Side-chain variants of a minibinder against very short patch repair endonuclease

The target is very short patch repair endonuclease, with the sequence: MGDTHTKEQRRKNMQAIKSKSKLEDKVSSELWRRGLRFRRNVKSLFGQPDIAIKKYKIVIFIDSCFWHDCSIHGNKPKSNSAYWEKKLQRNKERDKEVTSYYQEIGWHVLRIWEHEFKENFTETINHIEAFIKKKKGKNEL

The starting design is a 63-residue minibinder, with the sequence: QEEEEEEYERLLEELVELIEEYSAKYGVSLEELYELAYNLLRRDFTAMEAIEWIAAVLEERAQ

Predicted structure:
């Protein structure tokens, strides 16, 4: 009885771990409501952008302050800090490599910090919308 | 023949079990812990590293 329910609940939780964050869901829903269409968490693209529109060569990354060593919202364990600092530094270096890659192959890259949404969600969404619309115009010709 | 996928799924199950145990033990929301786990795994952290990170943070908070 409990085993069957627990097993199915665990499978759903594992899927949630693999796929999405709450902020990304909120951003997606608002962009979708505005009529924008895109792919989310695209594993086939280098760096696994949070939002991608391959037809127009657009990738958008939503950077968590937690992961990108933003001085405002660090969340690193205090113990074994040198180990975790090295992991975070490698993450930061990889983000730079990813951005450079797309710029070099002529794709349109936007990186937005998570705290920008918290400071003004609507203005940040407007920025994303304007970015997408501007770049779609450039590629349709 | 799919030993790596089985090991990965086993580690994810262990991570889920840790999250549920720690949520109950320390009163931290499941939503917060799953979001933390998700962000760790997509950013080049292994499932084992995610387990270690979450355990360390929660044990530090419990002091």
């Amino acid at each position: 009885m409990g085993d069957t329910h627990t097993k199915e609940q665990r499978r759903k939780n594992m899927q949630a771990i693999k796929s999405k964050s709450k902020l990304e869901d909120k951003v997606s829903s608002e962009l979708w409501r505005r009529g924008l269409r895109f792919r989310r968490n695209v594993k086939s693209l280098f760096g696994q952008p949070d939002i991608a529109i391959k037809k127009y060569k657009i990738v958008i990354f939503i950077d968590s302050c937690f992961w990108h060593d933003c001085s405002i919202h660090g969340n690193k364990p205090k113990s074994n800090s040198a180990y975790w600092e090295k992991k975070l530094q490698r993450n930061k270096e990889r983000d730079k490599e990813v951005t450079s890659y797309y710029q070099e192959i002529g794709w349109h890259v936007l990186r937005i910090w998570e705290h920008e949404f918290k400071e003004n969600f609507t203005e940040t969404i407007n920025h994303i919308e304007a970015f997408i619309k501007k770049k779609k115009g450039k590629n349709e010709l | 023949q799919e030993e790596e996928e089985e090991e990965y799924e086993r580690l994810l199950e262990e991570l889920v079990e840790l999250i549920e145990e720690y949520s109950a033990k320390y009163g931290v929301s499941l939503e917060e812990l799953y979001e933390l786990a998700y962000n760790l795994l997509r950013r080049d952290f292994t499932a084992m590293e995610a387990i270690e990170w979450i355990a360390a943070v929660l044990e530090e908070r419990a002091q």

The site spans helices, strands and loops of the target. Binder helix 1 lies along target R10, N13, M14, I17 and K18. Helix 2 runs past target S21 and K22 and reaches the acidic pair E24 and D50 on the target. The following binder loop faces target K87, N91, R94 and D95, and helix 3 covers a largely nonpolar surface formed by target F66, P77, W84 and L88.

All structures and all changes in binding described here are computational predictions, and none has been checked by experiment. Each variant is made from the best design so far and compared with it, and its swaps are carried forward only if it ranks higher.

1. The swap E60R, in helix 3, ranks about level with the starting design. Binder E60 rests against target P77 and K78 and hydrogen bonds to the K78–S79 segment of that loop. Arginine bonds instead to the backbone of target G74, N75 and K76, while bringing its positive charge near target K78. One set of polar contacts appears to replace another of similar value, and the swap is not kept.

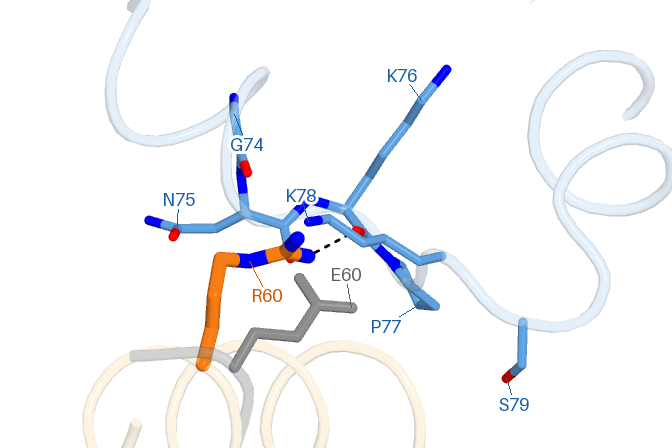
The E60R swap beside target G74 to S79, with the old side chain in gray, the new one in orange and target residues in blue. The close-ups each come from a single predicted structure, whose polar contacts are dashed; the text goes by what most predictions agree on, which may be fewer bonds.

2. With E52F and E60V, both in helix 3, predicted binding is essentially unchanged. Binder F52 lies against target W84, as the glutamate did, whereas V60 gives up the contacts with target P77, K78 and S79. Helix 1 also loses its salt bridge to target K18. Either both swaps matter little or their effects cancel, and the starting design stays in place.

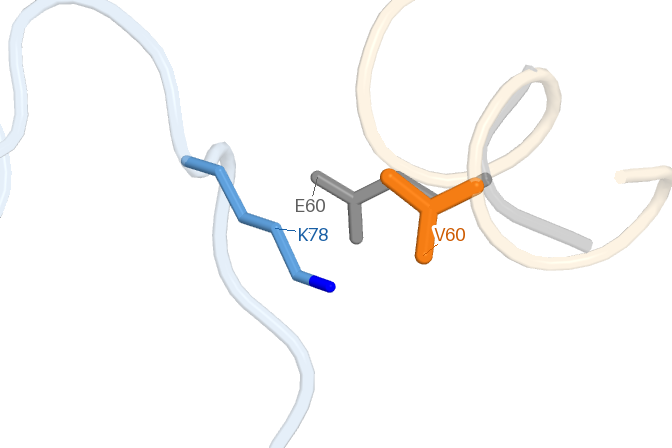
The E60V swap near target K78, with the old binder superimposed on the new pose.

3. Combining L36Y in helix 2 with W53V in helix 3 gives a variant comparable by the score. Binder Y36 retains the leucine's contact with target F66. The small V53 touches target F66, W67 and W84 but no longer reaches target K76, P77 or L88. The larger residue at position 36 might offset the smaller one at 53, although the pair cannot establish this. Neither is retained.

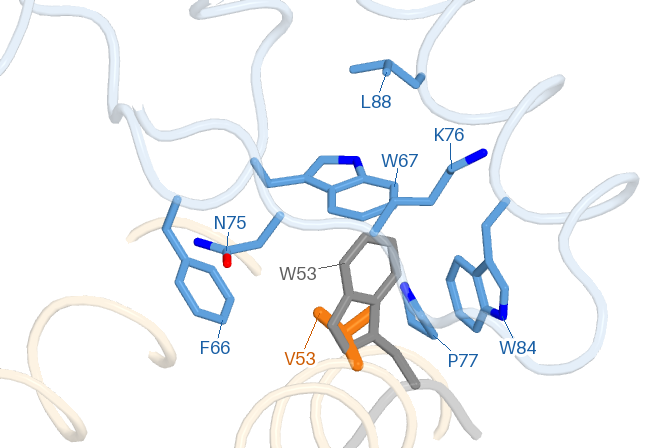
The W53V swap among target F66, W67, P77, W84 and L88.

4. The helix 2 pair L36Y and L40S ranks lower and is set aside. The original leucines meet target F66 and W67, respectively, but the variant cannot be placed reliably, so its contacts are unknown. Because L36Y is tolerated in variant 3, suspicion falls on L40S, which would put a small polar group beside an aromatic surface.

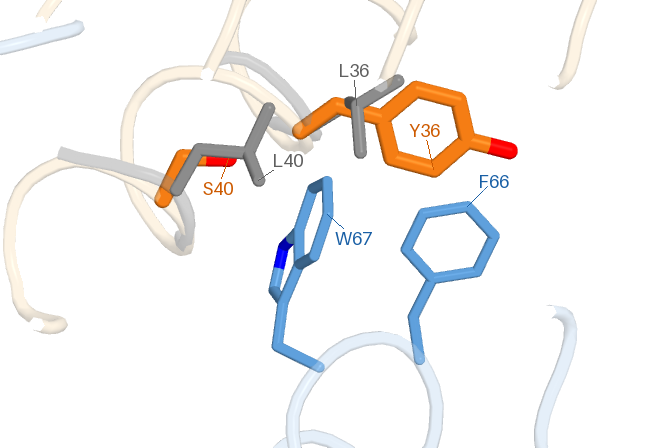
The L36Y and L40S swaps with target F66 and W67.

5. E35Q in helix 2, together with D44Y in the loop, is predicted to bind better. Binder D44 forms a salt bridge with target R94, whereas Y44 lies against both N91 and R94 of the target. Binder Q35 loses the glutamate's contact with target S21. A broad ring may suit this helical surface more than a short acid does, though the variant does not separate the swaps. Both enter the best design so far.

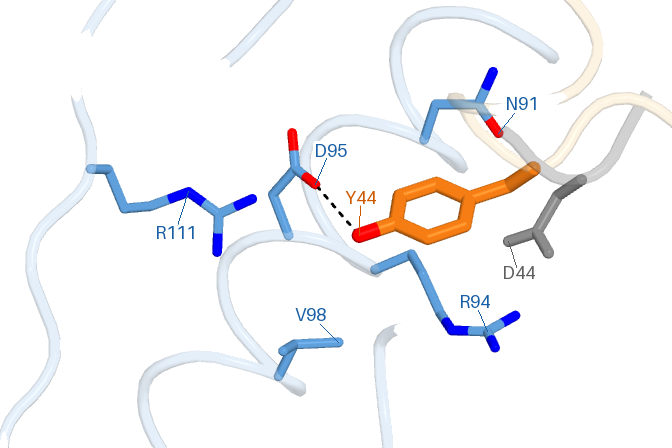
The D44Y swap facing target N91, R94, D95, V98 and R111.

6. A56S with R61F, both in helix 3, is inferior by the score. Binder A56 sits against target P77, while R61 has no persistent contact with the target. Serine may suit the proline ring less well, or phenylalanine may be awkward at an exposed position, but no dependable model of the complex is available to decide. Both swaps are dropped.

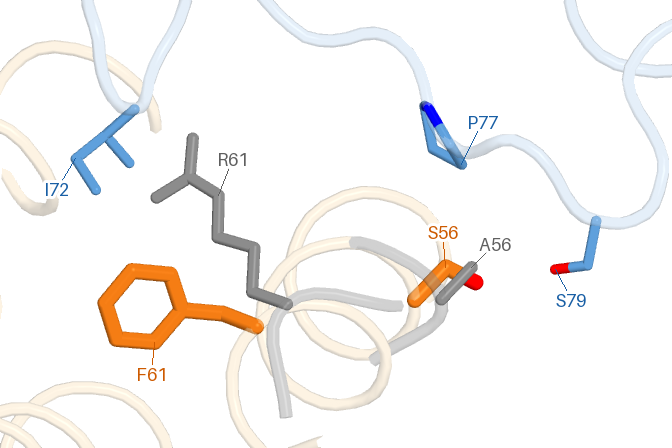
The A56S and R61F swaps with target I72, P77 and S79.

7. The variant carrying L36M and R42K, in helix 2, ranks higher. Binder K42 preserves the arginine's salt bridges to target E24 and D50 and its hydrogen bond to the backbone of target I62. Position 36 shifts from target F66 to W67, and binder L41 regains contact with target I17. Both swaps conserve chemical character, which suggests a refinement of fit, and both are carried forward.

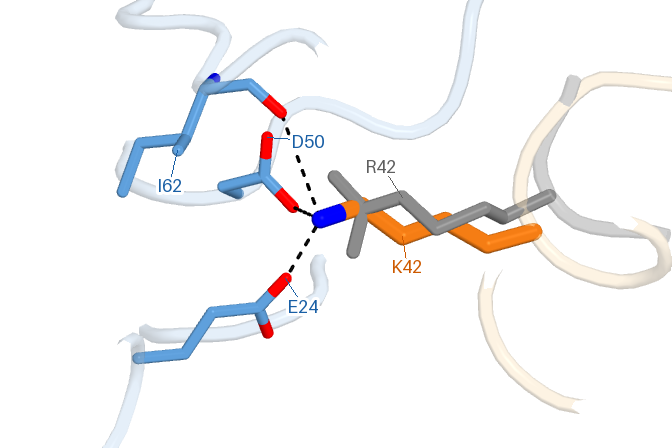
The R42K swap beside target E24, D50 and I62.

8. The adjacent loop swaps R43N and Y44R are predicted to bind worse. Binder R43 forms salt bridges with target D63 and D95, which the neutral asparagine cannot maintain. R44 takes up the pairing with target D95, but it loses the tyrosine's packing against target N91 and R94 and approaches the positive target R111. Moving the charge along the loop apparently fails to repay these losses, and neither swap is kept.

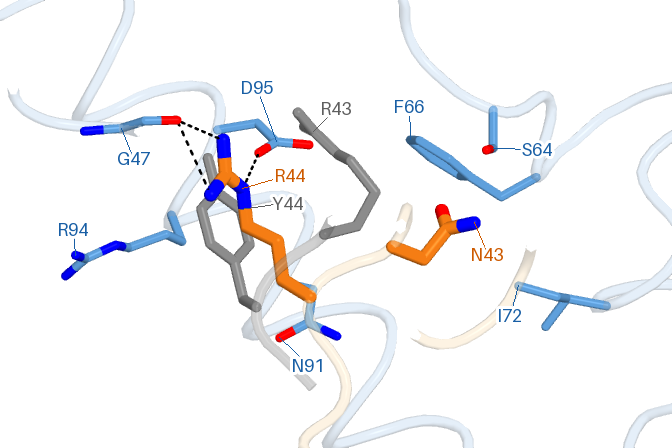
The R43N and Y44R swaps among target G47, F66, I72, N91, R94 and D95.

9. L40Y in helix 2 with V57L in helix 3 ranks far lower. In the best design so far, binder L40 has no stable target contact and V57 touches target P77. Both replacements are larger, so crowding is plausible, but the variant's placement is too uncertain for contacts to explain the drop. It is discarded.

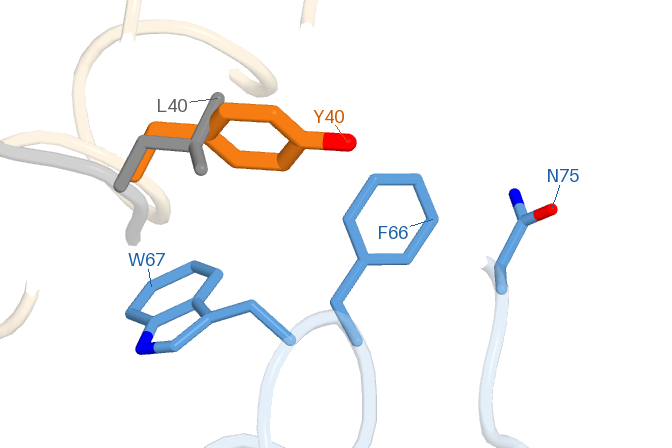
The L40Y swap near target F66, W67 and N75.

10. The single swap E52M, in helix 3, is superior by the score. Methionine gives up the glutamate's hydrogen bond to target Y83 and stays against target W84, where a flexible nonpolar chain probably suits the indole ring better than a carboxylate. Elsewhere, binder Y38 and N39 gain hydrogen bonds to target N41 and E114, respectively. Phenylalanine brings no net gain in variant 2, so shape may also matter, unless E60V masks a benefit there. M52 is retained.

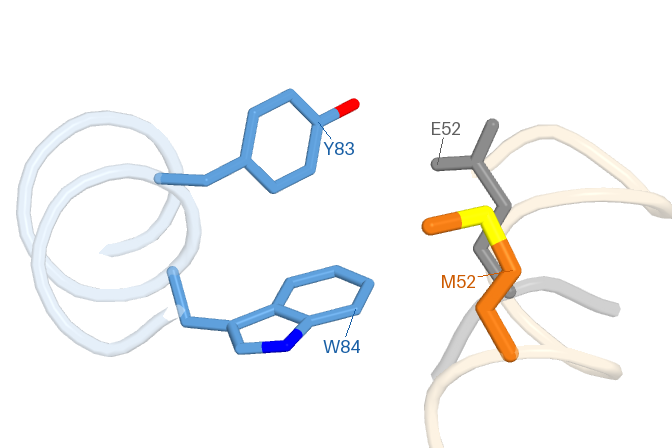
The E52M swap beside target Y83 and W84.

11. With E5P in helix 1 and L58V in helix 3, the design is predicted to bind better. Neither original residue holds a steady target contact; P5 only grazes target R10, and V58 stays off the interface. Binder Y8 now meets target R10, L12 meets target N13, and Q35 bonds to the backbone of target K22. The effect may be an indirect adjustment of the helices, since the swapped residues' own contacts do not explain it. Both swaps join the best design so far.

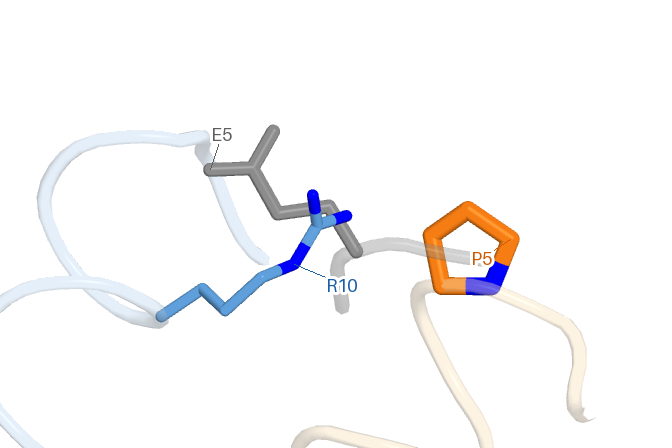
The E5P swap near target R10.

12. Q35E in helix 2 and Y44R in the loop together rank lower. Binder Q35 hydrogen bonds to the backbone of target K22 and L23, and Y44 lies along target N91 and R94 while bonding to target D95. These contacts disappear and the binder shifts, leaving E35 near target E114 and R44 near target R94. Repulsion between like charges could contribute at either position, and neither swap is adopted.

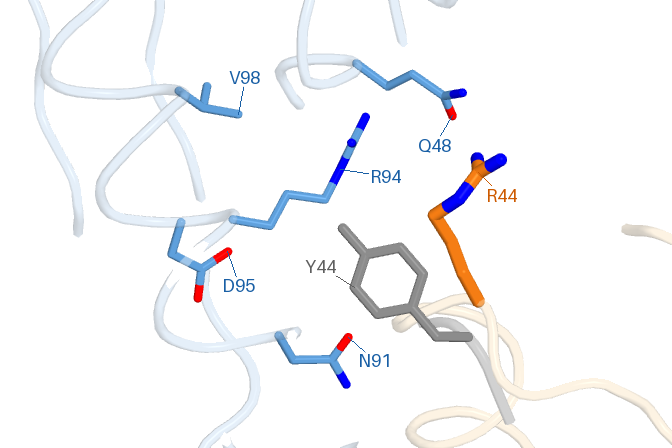
The Y44R swap with target Q48, N91, R94, D95 and V98.

13. Y8Q in helix 1, paired with W53V in helix 3, is predicted to bind far worse and is rejected. Binder Q8 loses the tyrosine's contact with target R10. V53 still touches target F66, W67, P77 and W84 but falls short of target K76 and L88. Reduced packing is a plausible cause, yet W53V is tolerated alongside L36Y in variant 3, so any cost of valine seems to depend on the surrounding sequence.

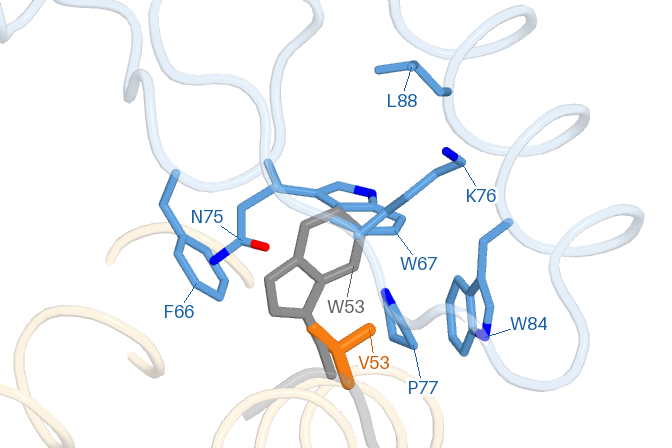
The W53V swap with target F66, W67, K76, P77, W84 and L88.

14. Y8R in helix 1 with L40M in helix 2 ranks about the same as the best design so far, which stays unchanged. Binder Y8 and L40 touch target R10 and W67, respectively, and neither replacement keeps a steady contact. These contacts therefore look dispensable here, which hints that losing target R10 does not by itself account for variant 13.

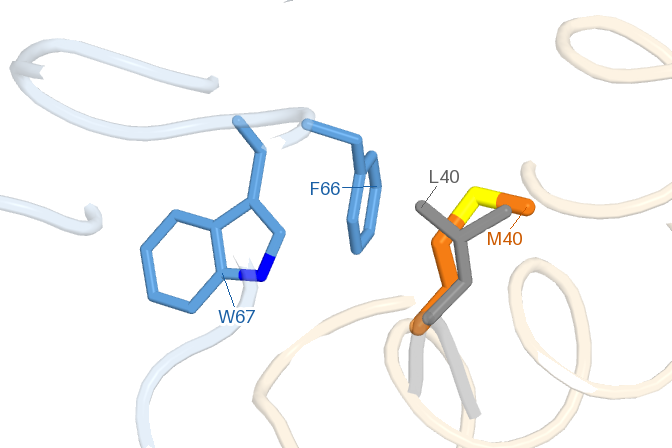
The L40M swap beside target F66 and W67.

15. Y44T, alone in the loop, is inferior by the score. Threonine keeps the backbone hydrogen bond to target K87 and bonds to target N91, but it loses the ring's packing along target N91 and R94 and the bond to target D95. This variant isolates position 44 and suggests that the tyrosine's reach and surface matter more than simply having a hydroxyl group. Y44 stays.

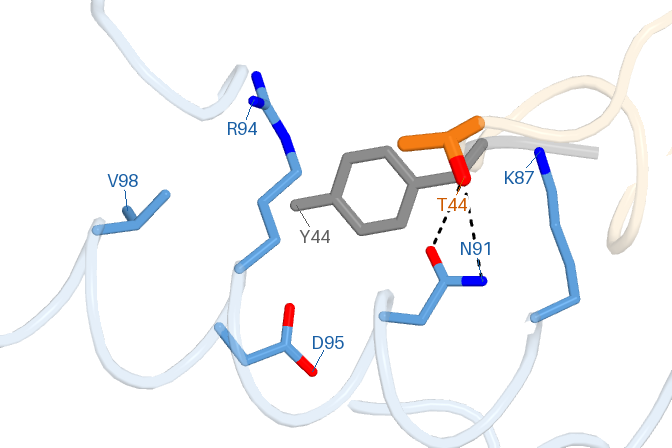
The Y44T swap facing target K87, N91, R94, D95 and V98.

16. The combination of L12Q in helix 1 and E31W in helix 2 ranks far lower. Binder L12 ordinarily rests against target N13, and E31 against target K22. Glutamine might weaken the packing of helix 1, and tryptophan replaces an acid with a bulky ring beside a lysine. With no trustworthy placement for the variant, both explanations remain conjecture. Neither swap is kept.

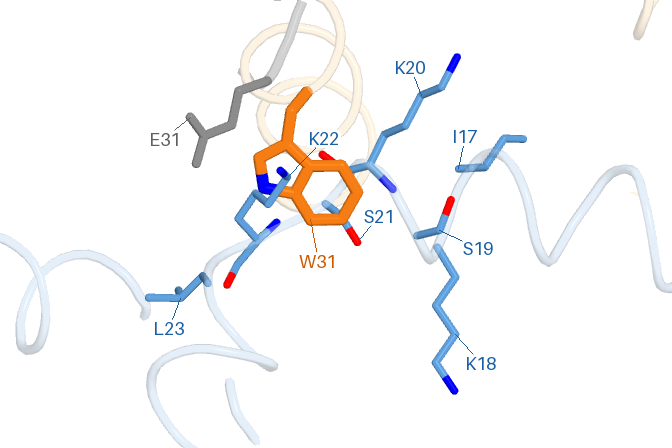
The E31W swap near target I17 to L23, with the variant superimposed on the earlier design's pose.

17. L40M in helix 2 with Y44D in the loop is predicted to bind worse. Binder M40 maintains the contact with target W67. D44 restores the starting salt bridge to target R94 but loses the tyrosine's contacts with target N91 and D95. Since L40M is tolerated in variant 14 and replacing Y44 alone is costly in variant 15, the aspartate is the likelier cause. The pair is not carried forward.

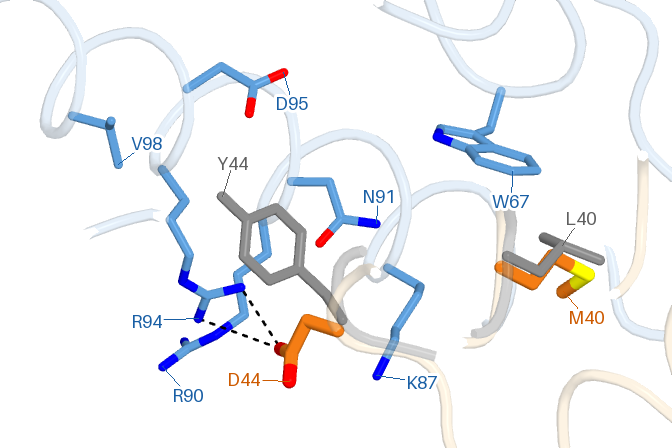
The Y44D and L40M swaps among target W67, K87, N91, R94 and D95.

The best design overall is variant 11, which carries E5P, E35Q, L36M, R42K, D44Y, E52M and L58V. It ranks far higher than the starting design, and its interface is predicted with confidence. Its sequence is: QEEEPEEYERLLEELVELIEEYSAKYGVSLEELYQMAYNLLKRYFTAMEAIMWIAAVVEERAQ

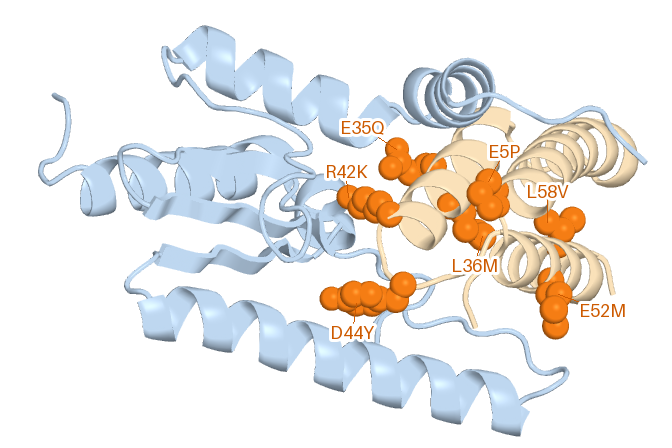
The whole final complex, with the target in pale blue, the binder in pale orange and the side chains that differ from the start as orange spheres.

The predictions favor a binder that combines broad packing surfaces with well-placed charges. The clearest preferences, each supported by a single swap, are tyrosine at binder position 44, lying along target N91 and R94 and bonding to target D95, and methionine over glutamate at position 52, against target W84. Nearby, the aromatic binder residues F45 and W53 cover target W67 and W84, the nonpolar M36 and L40 meet target F66 and W67, and the small A56 and V57 sit against target P77.

On the polar side, the favored design has a positive residue at binder position 42 for target E24 and D50, supported by R43, and a neutral amide at 35 for the backbone of target K22 and L23. These positions change only in paired swaps, so their individual value is less certain. Binder Y38 bonds to target E24 and E49 pairs with target K87, but like F45 they are never varied. Position 60 appears permissive, and P5 and V58 are favored as a pair despite making almost no contact.

The predictions argue against a short or charged residue at binder position 44 and against placing like charges beside target R94, R111 or E114. More tentatively, because the evidence comes from pairs, they discourage serine or tyrosine at position 40, shrinking W53 in the final sequence, and the combinations A56S with R61F and L12Q with E31W.